# A nanobody against the C2 domain of synaptotagmin-15B

The nanobody covers a patch of β-sheet on the C2 domain of human synaptotagmin-15B. Neighbouring strands expose a histidine among leucine and isoleucine side chains, with acidic residues and an arginine nearby. All structures and outcomes here are computed predictions, and none has been tested by experiment.

Target sequence: CLGRLWFSVEYEQEAERLLVGLIKAQHLQAPSETCSPLVKLYLLPDERRFLQSKTKRKTSNPQFDEHFIFQVSSKTITQRVLKFSVYHVDRQRKHQLLGQVLFPLKNETLVGDCRRVI

Starting nanobody: QVQLQESGGGLVQAGDSLRLSCTTSGSTSRILFIGWFRQAPGEEREFGASISRFGITYYADSVKGRFTISRDNAKNTVYLQMNSLKAEDTAVYYCAATEGIDPPRVSGYAYWGQGTQVTVSS

This is the structural model for those sequences.
């Protein structure tokens, strides 16, 4: 699936907070029905805790406009990877993975600038 | 340690437009949203509009389509363009800032300006 996800990140050094803006996705394709996407956000290597967006009903081009905050030490932030897992929620409320984006949190991505991934 | 200063209020006629400005200063690195709230006489403060650090905007239903929030990062200023003003828009307008992620919730805003009066005569 060759969808696109638009998001922004910024790390606040003083507060030790990673700010994530989940903006929208485009061209999502569910296997057998109209797409109803949601996104789970992980801060790897931790695969147990996640933050989750609202589910957008019946759209392949969801507009999320949601913000998320991870508390993460400045000592370890550059060792972390922000993972977006994009799911379709079917009529049985099961989450079917549509795709994922991995965004390593290196020094060039920790400045105050907004980044978009195509 | 965040200071907010509103400007641009005044007396206008119904149907007119007015632009409010909110200049921010101080230790703003933790601010996620800057928003506009308003308070009519005898009423509680209500949410009008907000804009995030990333430029994502939110509007109350009562102003959607008439008000536009924007920002100029070079000037550390957030603007509220108010079009098609009505007598019901008469209020003191406050600029506020929050480090939280719930933009319409008044109690989540820790920093407030002194307010600017907007009066719309019919």
């Amino acid at each position: 699936c060759l969808g696109r996800l638009w998001f922004s990140v910024e790390y606040e050094q003083e507060a030790e907070r990673l700010l994530v803006g989940l903006i929208k996705a485009q061209h999502l394709q569910a296997p057998s029905e109209t797409c109803s996407p949601l996104v789970k956000l992980y801060l790897l290597p931790d695969e147990r805790r996640f933050l989750q967006s609202k589910t957008k009903r019946k759209t392949s081009n969801p507009q999320f406009d949601e913000h998320f905050i991870f508390q993460v030490s400045s000592k370890t932030i550059t060792q972390r990877v922000l993972k977006f897992s994009v799911y379709h929620v079917d009529r049985q409320r099961k989450h079917q993975l549509l795709g994922q984006v991995l965004f390593p949190l290196k020094n060039e991505t920790l400045v105050g600038d907004c980044r978009r991934v195509i | 340690q965040v200071q907010l200063q509103e400007s641009g209020g005044g007396l206008v006629q119904a149907g007119d437009s007015l632009r409010l400005s909110c200049t921010t200063s101080g230790s703003t690195s933790r601010i996620l949203f800057i928003g506009w709230f308003r308070q009519a006489p005898g009423e509680e403060r209500e949410f009008g509009a907000s804009i995030s650090r990333f430029g994502i905007t939110y509007y109350a239903d009562s102003v959607k389509g008439r008000f536009t929030i924007s920002r100029d990062n070079a000037k550390n200023t957030v603007y509220l363009q108010m079009n098609s003003l009505k007598a019901e828009d008469t209020a003191v307008y406050y600029c506020a800032a929050t480090e939280g992620i719930d933009p319409p919730r008044v109690s989540g805003y820790a920093y407030w300006g002194q307010g600017t009066q907007v009066t719309v005569s019919s």

Numbering is sequential along each chain, with no antibody scheme. At the start, the binder's CDR2 loop lays Phe54 across the sheet and pairs Arg53 with target Glu10 and Glu12, while all three CDR loops meet target His67. Each trial mutates the best design so far and is compared with it.

## Around target His67 and Asp65

Trial 1, L32F/I101S, changes two binder residues that rest on target His67, with Ile101 also reaching target Ile69. The variant ranks far worse, and no reliable binding pose emerges. Serine may remove useful hydrophobic cover, but the two effects cannot be separated.

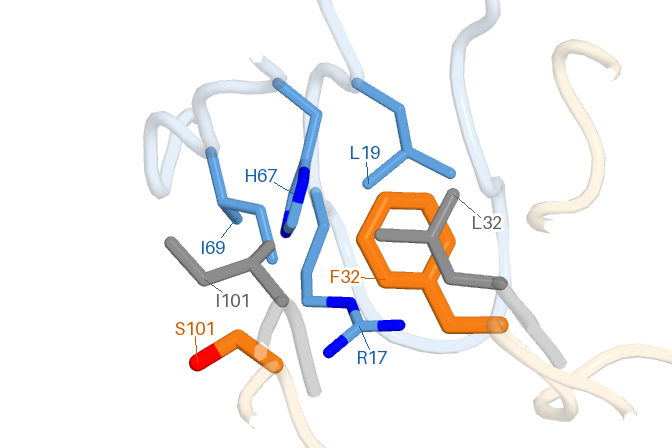
L32F/I101S beside target Arg17, Leu19, His67 and Ile69, with old side chains gray, new ones orange and target residues blue. In every panel, a dashed line is a polar contact in that particular model; the discussion ignores those that don't recur across predictions.

Trial 2, Y58K, replaces a tyrosine that hydrogen bonds to the backbone of target Asp65 and leans on His67. This design is expected to be a stronger binder and is carried forward. Lys58 makes no lasting contact, binder Leu32 leaves target His67, and binder Ile101 gains target Phe68. Removing the bulky ring may let the loops settle differently.

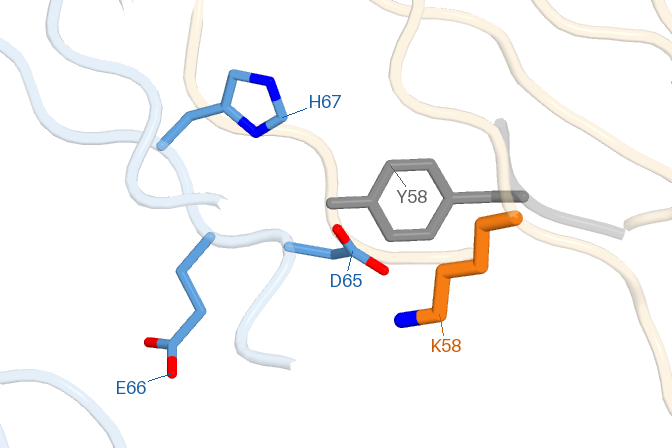
Y58K near target Asp65, Glu66 and His67.

Trial 3, G55D/D102E, alters CDR2 and CDR3 positions with no persistent target contact. It ranks better, and both mutations stay. Neither new side chain engages the target, so the contacts do not explain the gain.

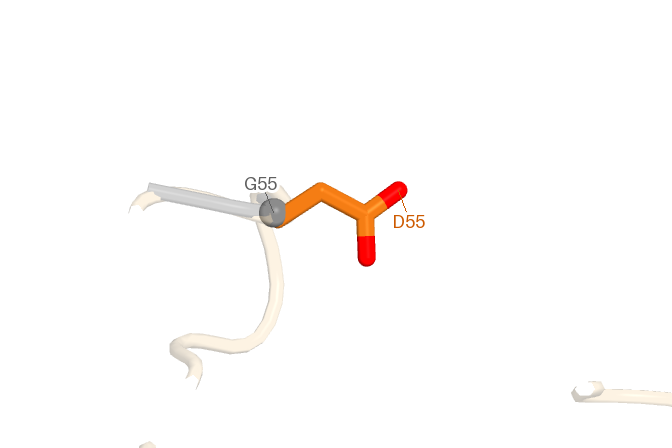
G55D, with no target residue close enough to draw.

## CDR1 and the patch around target Leu19

In trial 4, L32F/K58H, the outgoing leucine now lies against target Ile69, while the lysine has no regular partner. The pair ranks worse and is dropped. Phe32 contacts target Leu19 and His67, and His58 bonds to the target Asp65 backbone. Binder Arg30, however, loses its packing against target Ala15 and its backbone hydrogen bond to Arg17, suggesting that the larger ring shifts CDR1.

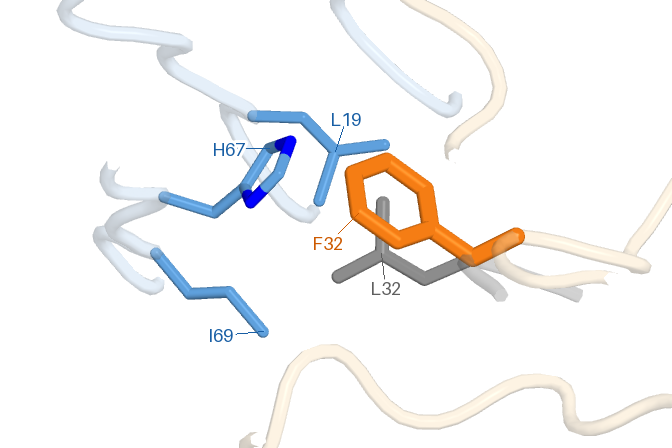
L32F among target Leu19, His67 and Ile69.

Trial 5, L32F/S107E, replaces the same leucine along with a CDR3 serine outside the contact area. A much weaker binder is expected, and neither mutation is kept. Phe32 again meets target Leu19 and His67, and binder Arg30 again loses its bond to target Arg17. Glu107 finds no partner, leaving the size of the drop unexplained.

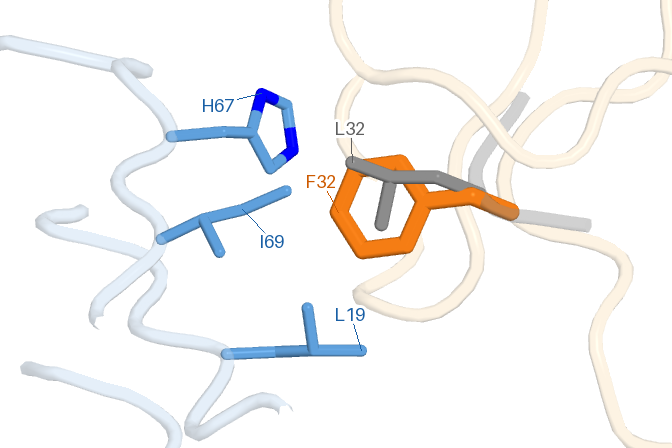
L32F with target Leu19, His67 and Ile69.

Trial 6, L32F/G108A, pairs that leucine change with one at a noncontacting glycine. It ranks worse and is set aside. Phe32 makes the same contacts and Ala108 makes none, while binder Arg30 loses its bond to target Arg17 and binder Ile101 leaves target Phe68. The ring's new packing apparently does not repay these losses.

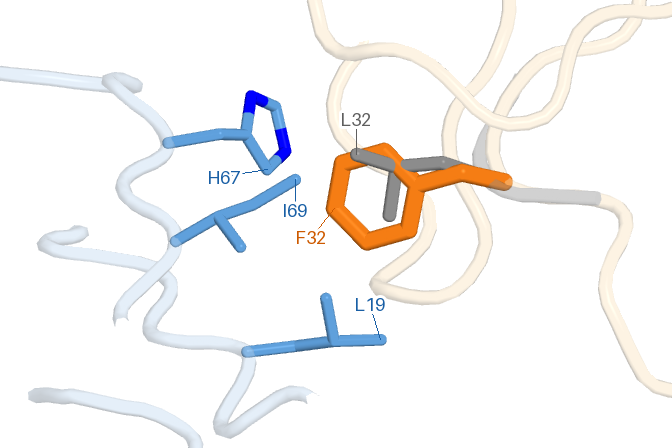
L32F facing target Leu19, His67 and Ile69.

Trial 7, L32F/F33I, changes the leucine on target Ile69 and the adjacent phenylalanine on target His67. The result ranks better and becomes the best design so far. Phe32 covers target Leu19 and His67, Ile33 has no stable contact, and binder Lys58 bonds to the target Asp65 backbone. Binder Arg30 loses its hold on target Ala15 and Arg17, and binder Phe54 leaves target His67. Losing the Arg30 bond therefore cannot alone explain the preceding trials. A ring at position 32 may need a smaller neighbour, although F33I is not tested alone.

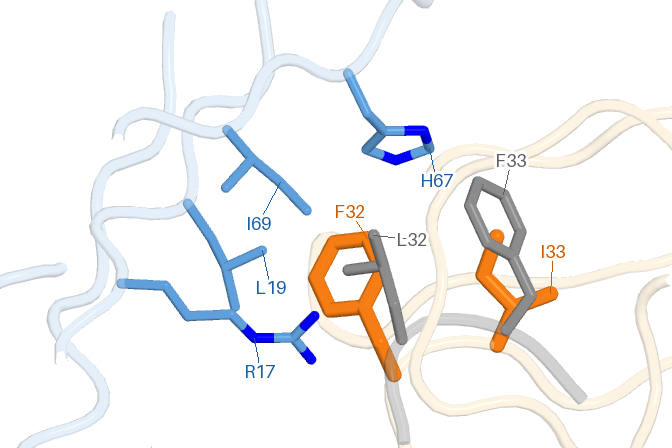
L32F/F33I near target Arg17, Leu19, His67 and Ile69.

## CDR3 and CDR2 across the strands

Trial 8, E99V/G108S, changes a glutamate with a backbone hydrogen bond to target Arg17 and the noncontacting glycine. The variant is expected to be a weaker binder and is discarded. Val99 keeps the bond, Ser108 adds no contact, and binder Arg53 stops packing against target Glu10. Losing a negative charge near the target's arginine may contribute.

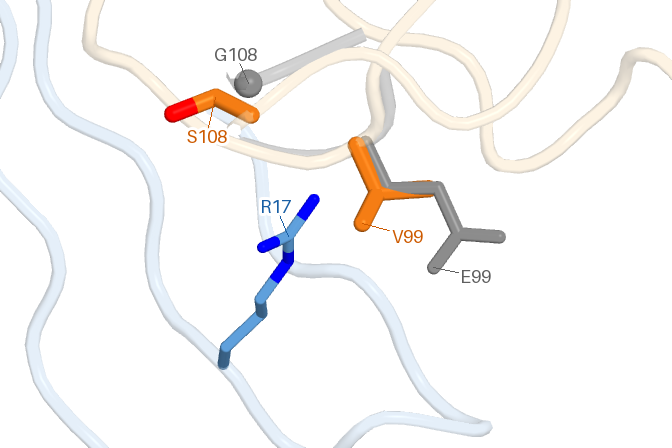
E99V/G108S with target Arg17.

Trial 9, R53P/I101L, replaces the arginine that forms salt bridges with target Glu10 and Glu12 and the isoleucine lying on target His67, Phe68 and Ile69. It ranks far worse and is rejected, with no dependable placement on the target. Proline cannot form salt bridges and restricts the backbone, while leucine branches differently from isoleucine; either could be responsible.

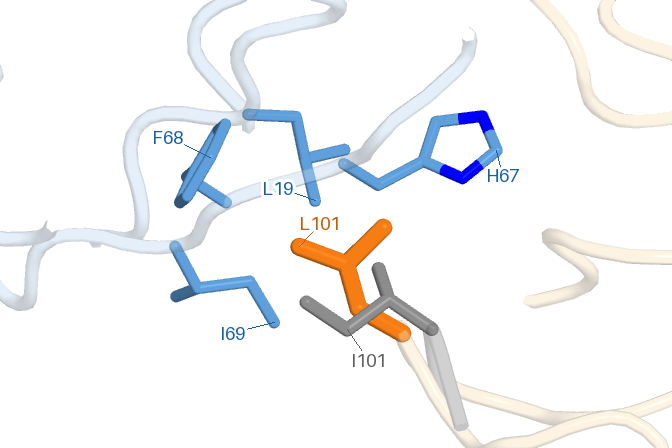
I101L laid onto the earlier design's pose, with target Leu19, His67, Phe68 and Ile69.

Trial 10, S52P, changes only the serine that both touches and hydrogen bonds to target His67. The design is expected to be a far weaker binder, so serine stays. The variant's pose is uncertain. Proline has neither a hydroxyl nor a backbone NH, so it probably breaks the bond and may distort CDR2.

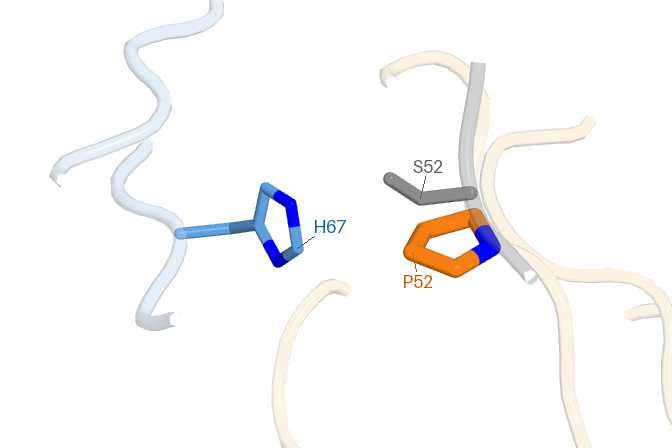
S52P beside target His67.

Trial 11, E99L/I101P, revisits the glutamate bonded to target Arg17 and the isoleucine spanning target His67 to Ile69. Ranking worse, it is not retained. Leu99 preserves the backbone bond, but Pro101 misses target Phe68, and binder Arg30 approaches the similarly charged target Arg17. These costs may outweigh the new contacts of binder Phe32 with target Ile69 and binder Arg53 with target Leu19.

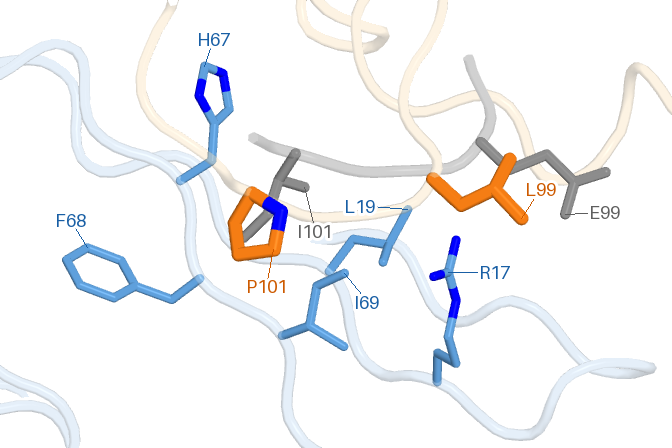
E99L/I101P near target Arg17, Leu19, His67, Phe68 and Ile69.

## The flanks of target His67

Trial 12, K58H/P104Y, replaces the lysine bonded to the target Asp65 backbone and a CDR3 proline with no settled contact. A stronger binder is expected, and both mutations go forward. His58 keeps the bond, Tyr104 does not engage the target, and binder Ile56 gains target Gly21. CDR2 may sit more snugly, but neither mutation can take the credit alone.

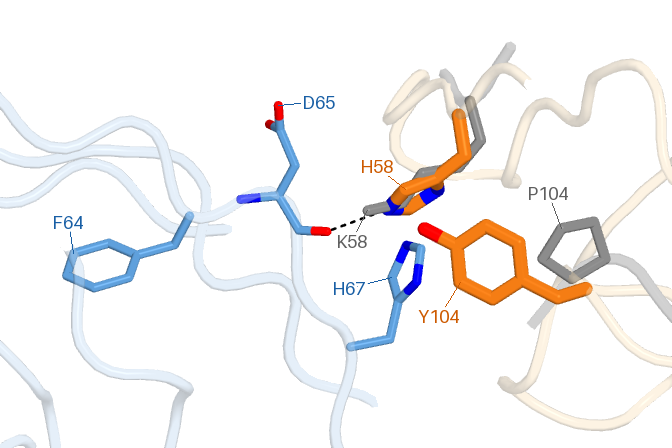
K58H/P104Y with target Phe64, Asp65 and His67.

Trial 13, F32T, removes the ring lying on target Leu19 and His67. It ranks worse, so phenylalanine remains. Thr32 reaches only Leu19, and binder Ile56 loses target Gly21. Binder His58 gains packing on target Asp65, and binder Arg53 moves clear of target Arg17's like charge, but these do not appear to compensate. Threonine is probably too small to bridge the two strands.

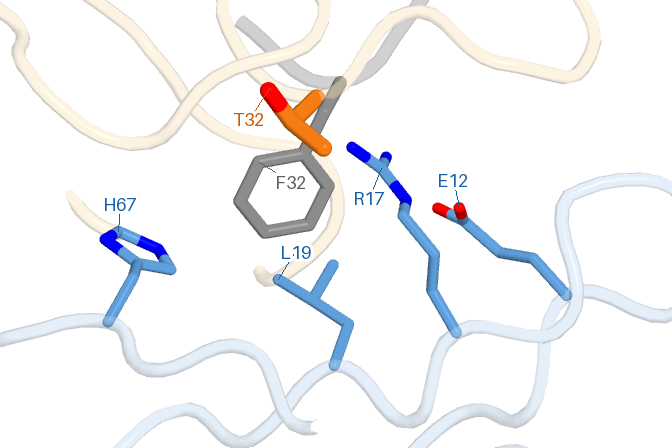
F32T among target Glu12, Arg17, Leu19 and His67.

Trial 14, S52L/H58Y, changes the residues that hydrogen bond to target His67 and the Asp65 backbone, respectively. The variant ranks far worse, yields no convincing complex and is dropped. Leucine lacks serine's hydroxyl and may crowd His67. Tyrosine allows a pose in the starting design, but ranks below lysine there and could share the blame.

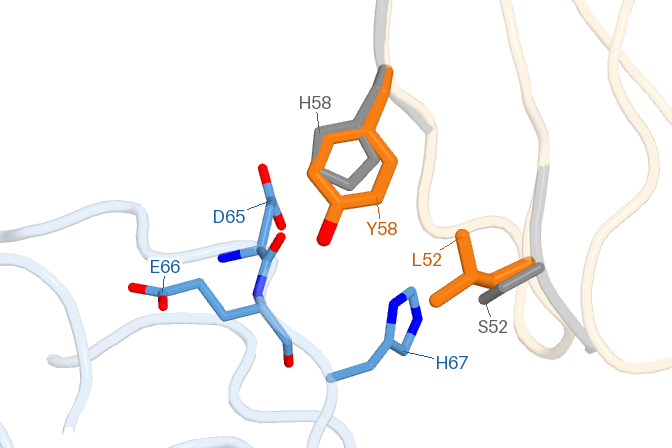
S52L/H58Y laid onto the earlier design's pose, with target Asp65, Glu66 and His67.

## The sheet around target Gly21 and Phe68

Trial 15 is R30G/F54Y. The arginine only grazes target Glu12, Ala15 and Arg17, whereas the phenylalanine covers target Ser8 to Glu10 and Leu19 to Gly21. This design is expected to be a much weaker binder and is not kept. It cannot be placed reliably. The added hydroxyl may lack room or a polar partner, and glycine may loosen CDR1.

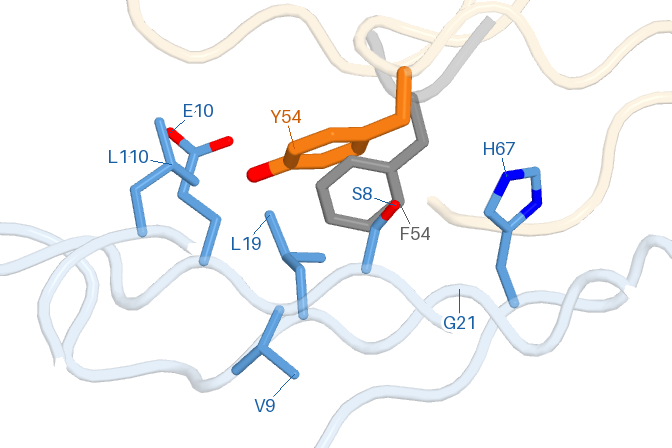
F54Y laid onto the earlier design's pose, with target residues including Ser8, Val9, Glu10, Leu19 and Gly21.

Trial 16, H58K/I101V, changes the histidine bonded to target Asp65 and the isoleucine on target His67, Phe68 and Ile69. It ranks worse, leaving the best design so far unchanged. Lys58 keeps the bond and also presses against Asp65, but Val101 misses Phe68 and binder Ile56 loses target Gly21. Valine's shorter reach and the reversal at position 58 may both matter.

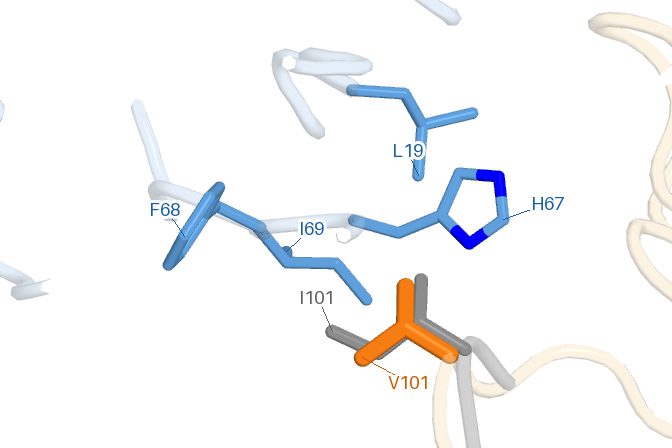
I101V beside target Leu19, His67, Phe68 and Ile69.

Trial 17, F54L/H58N, replaces the ring spread over two target strands and the histidine bonded to target Asp65. The expected result is a weaker binder, and the pair is discarded. Asn58 maintains the bond, while Leu54 touches only target Ser8 and Val20. A branched side chain probably covers this flat surface less well than a ring.

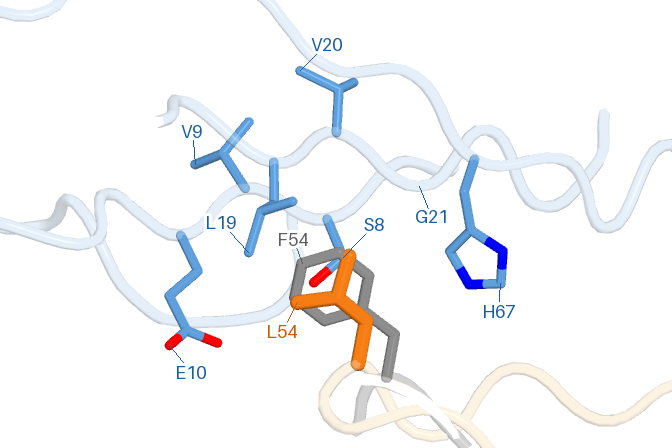
F54L over target Ser8, Val9, Glu10, Leu19, Val20, Gly21 and His67.

Trial 18, R30E/I56K, changes the arginine skimming the target's edge and the isoleucine nestled against target Gly21, Ile23, Asp65 and His67. It ranks far worse and is rejected, with no trustworthy pose. Lysine may bury a charge in a largely nonpolar site, though the charge reversal at position 30 could also contribute.

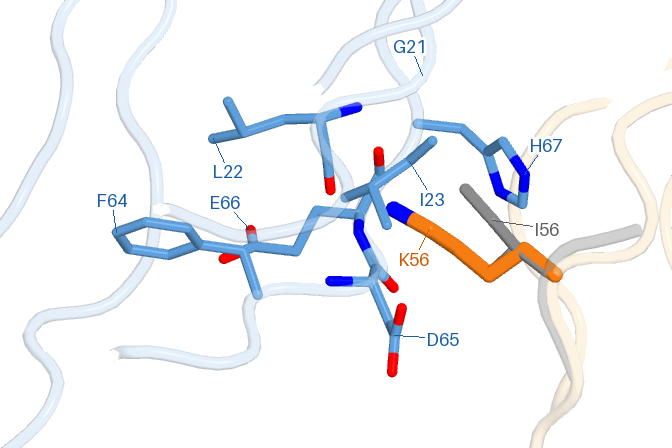
I56K laid onto the earlier design's pose, with target residues including Gly21, Ile23, Asp65 and His67.

## The whole interface

The overall best design comes from trial 12 and carries L32F/F33I/G55D/Y58H/D102E/P104Y. It ranks far better than the start, and its interface is predicted with confidence.

Final nanobody: QVQLQESGGGLVQAGDSLRLSCTTSGSTSRIFIIGWFRQAPGEEREFGASISRFDITHYADSVKGRFTISRDNAKNTVYLQMNSLKAEDTAVYYCAATEGIEPYRVSGYAYWGQGTQVTVSS

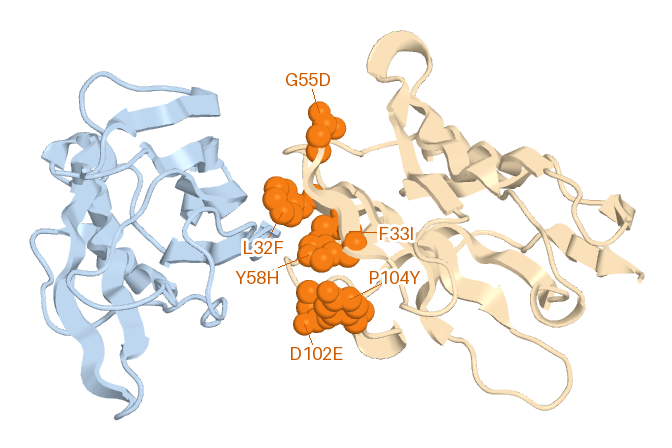
The final complex, with the target pale blue, the binder pale orange and side chains that differ from the start as orange spheres.

The predictions favor hydrophobic cover across the sheet: a flat phenylalanine at binder position 54 near target Gly21, isoleucine at 56 toward target Ile23, and isoleucine at 101 reaching target Phe68. Phenylalanine at 32 bridges target Leu19 and His67, but improves on leucine here only alongside binder Ile33.

Around this core, they favor a small hydrogen-bonding Ser52 against target His67 and a positive Arg53 toward target Glu10 and Glu12. Binder His58 and Glu99 add backbone hydrogen bonds with target Asp65 and Arg17, which other residues at those positions can also make. Binder Asp55, Glu102 and Tyr104 accompany gains without a direct role at the interface.

The clearest things to avoid in the binder are proline at 52 and threonine at 32, each tested alone. Paired mutations also caution against bulk at 52, proline at 53, tyrosine or leucine at 54, lysine at 56, hydrophobic residues at 99, and shortening or reshaping Ile101.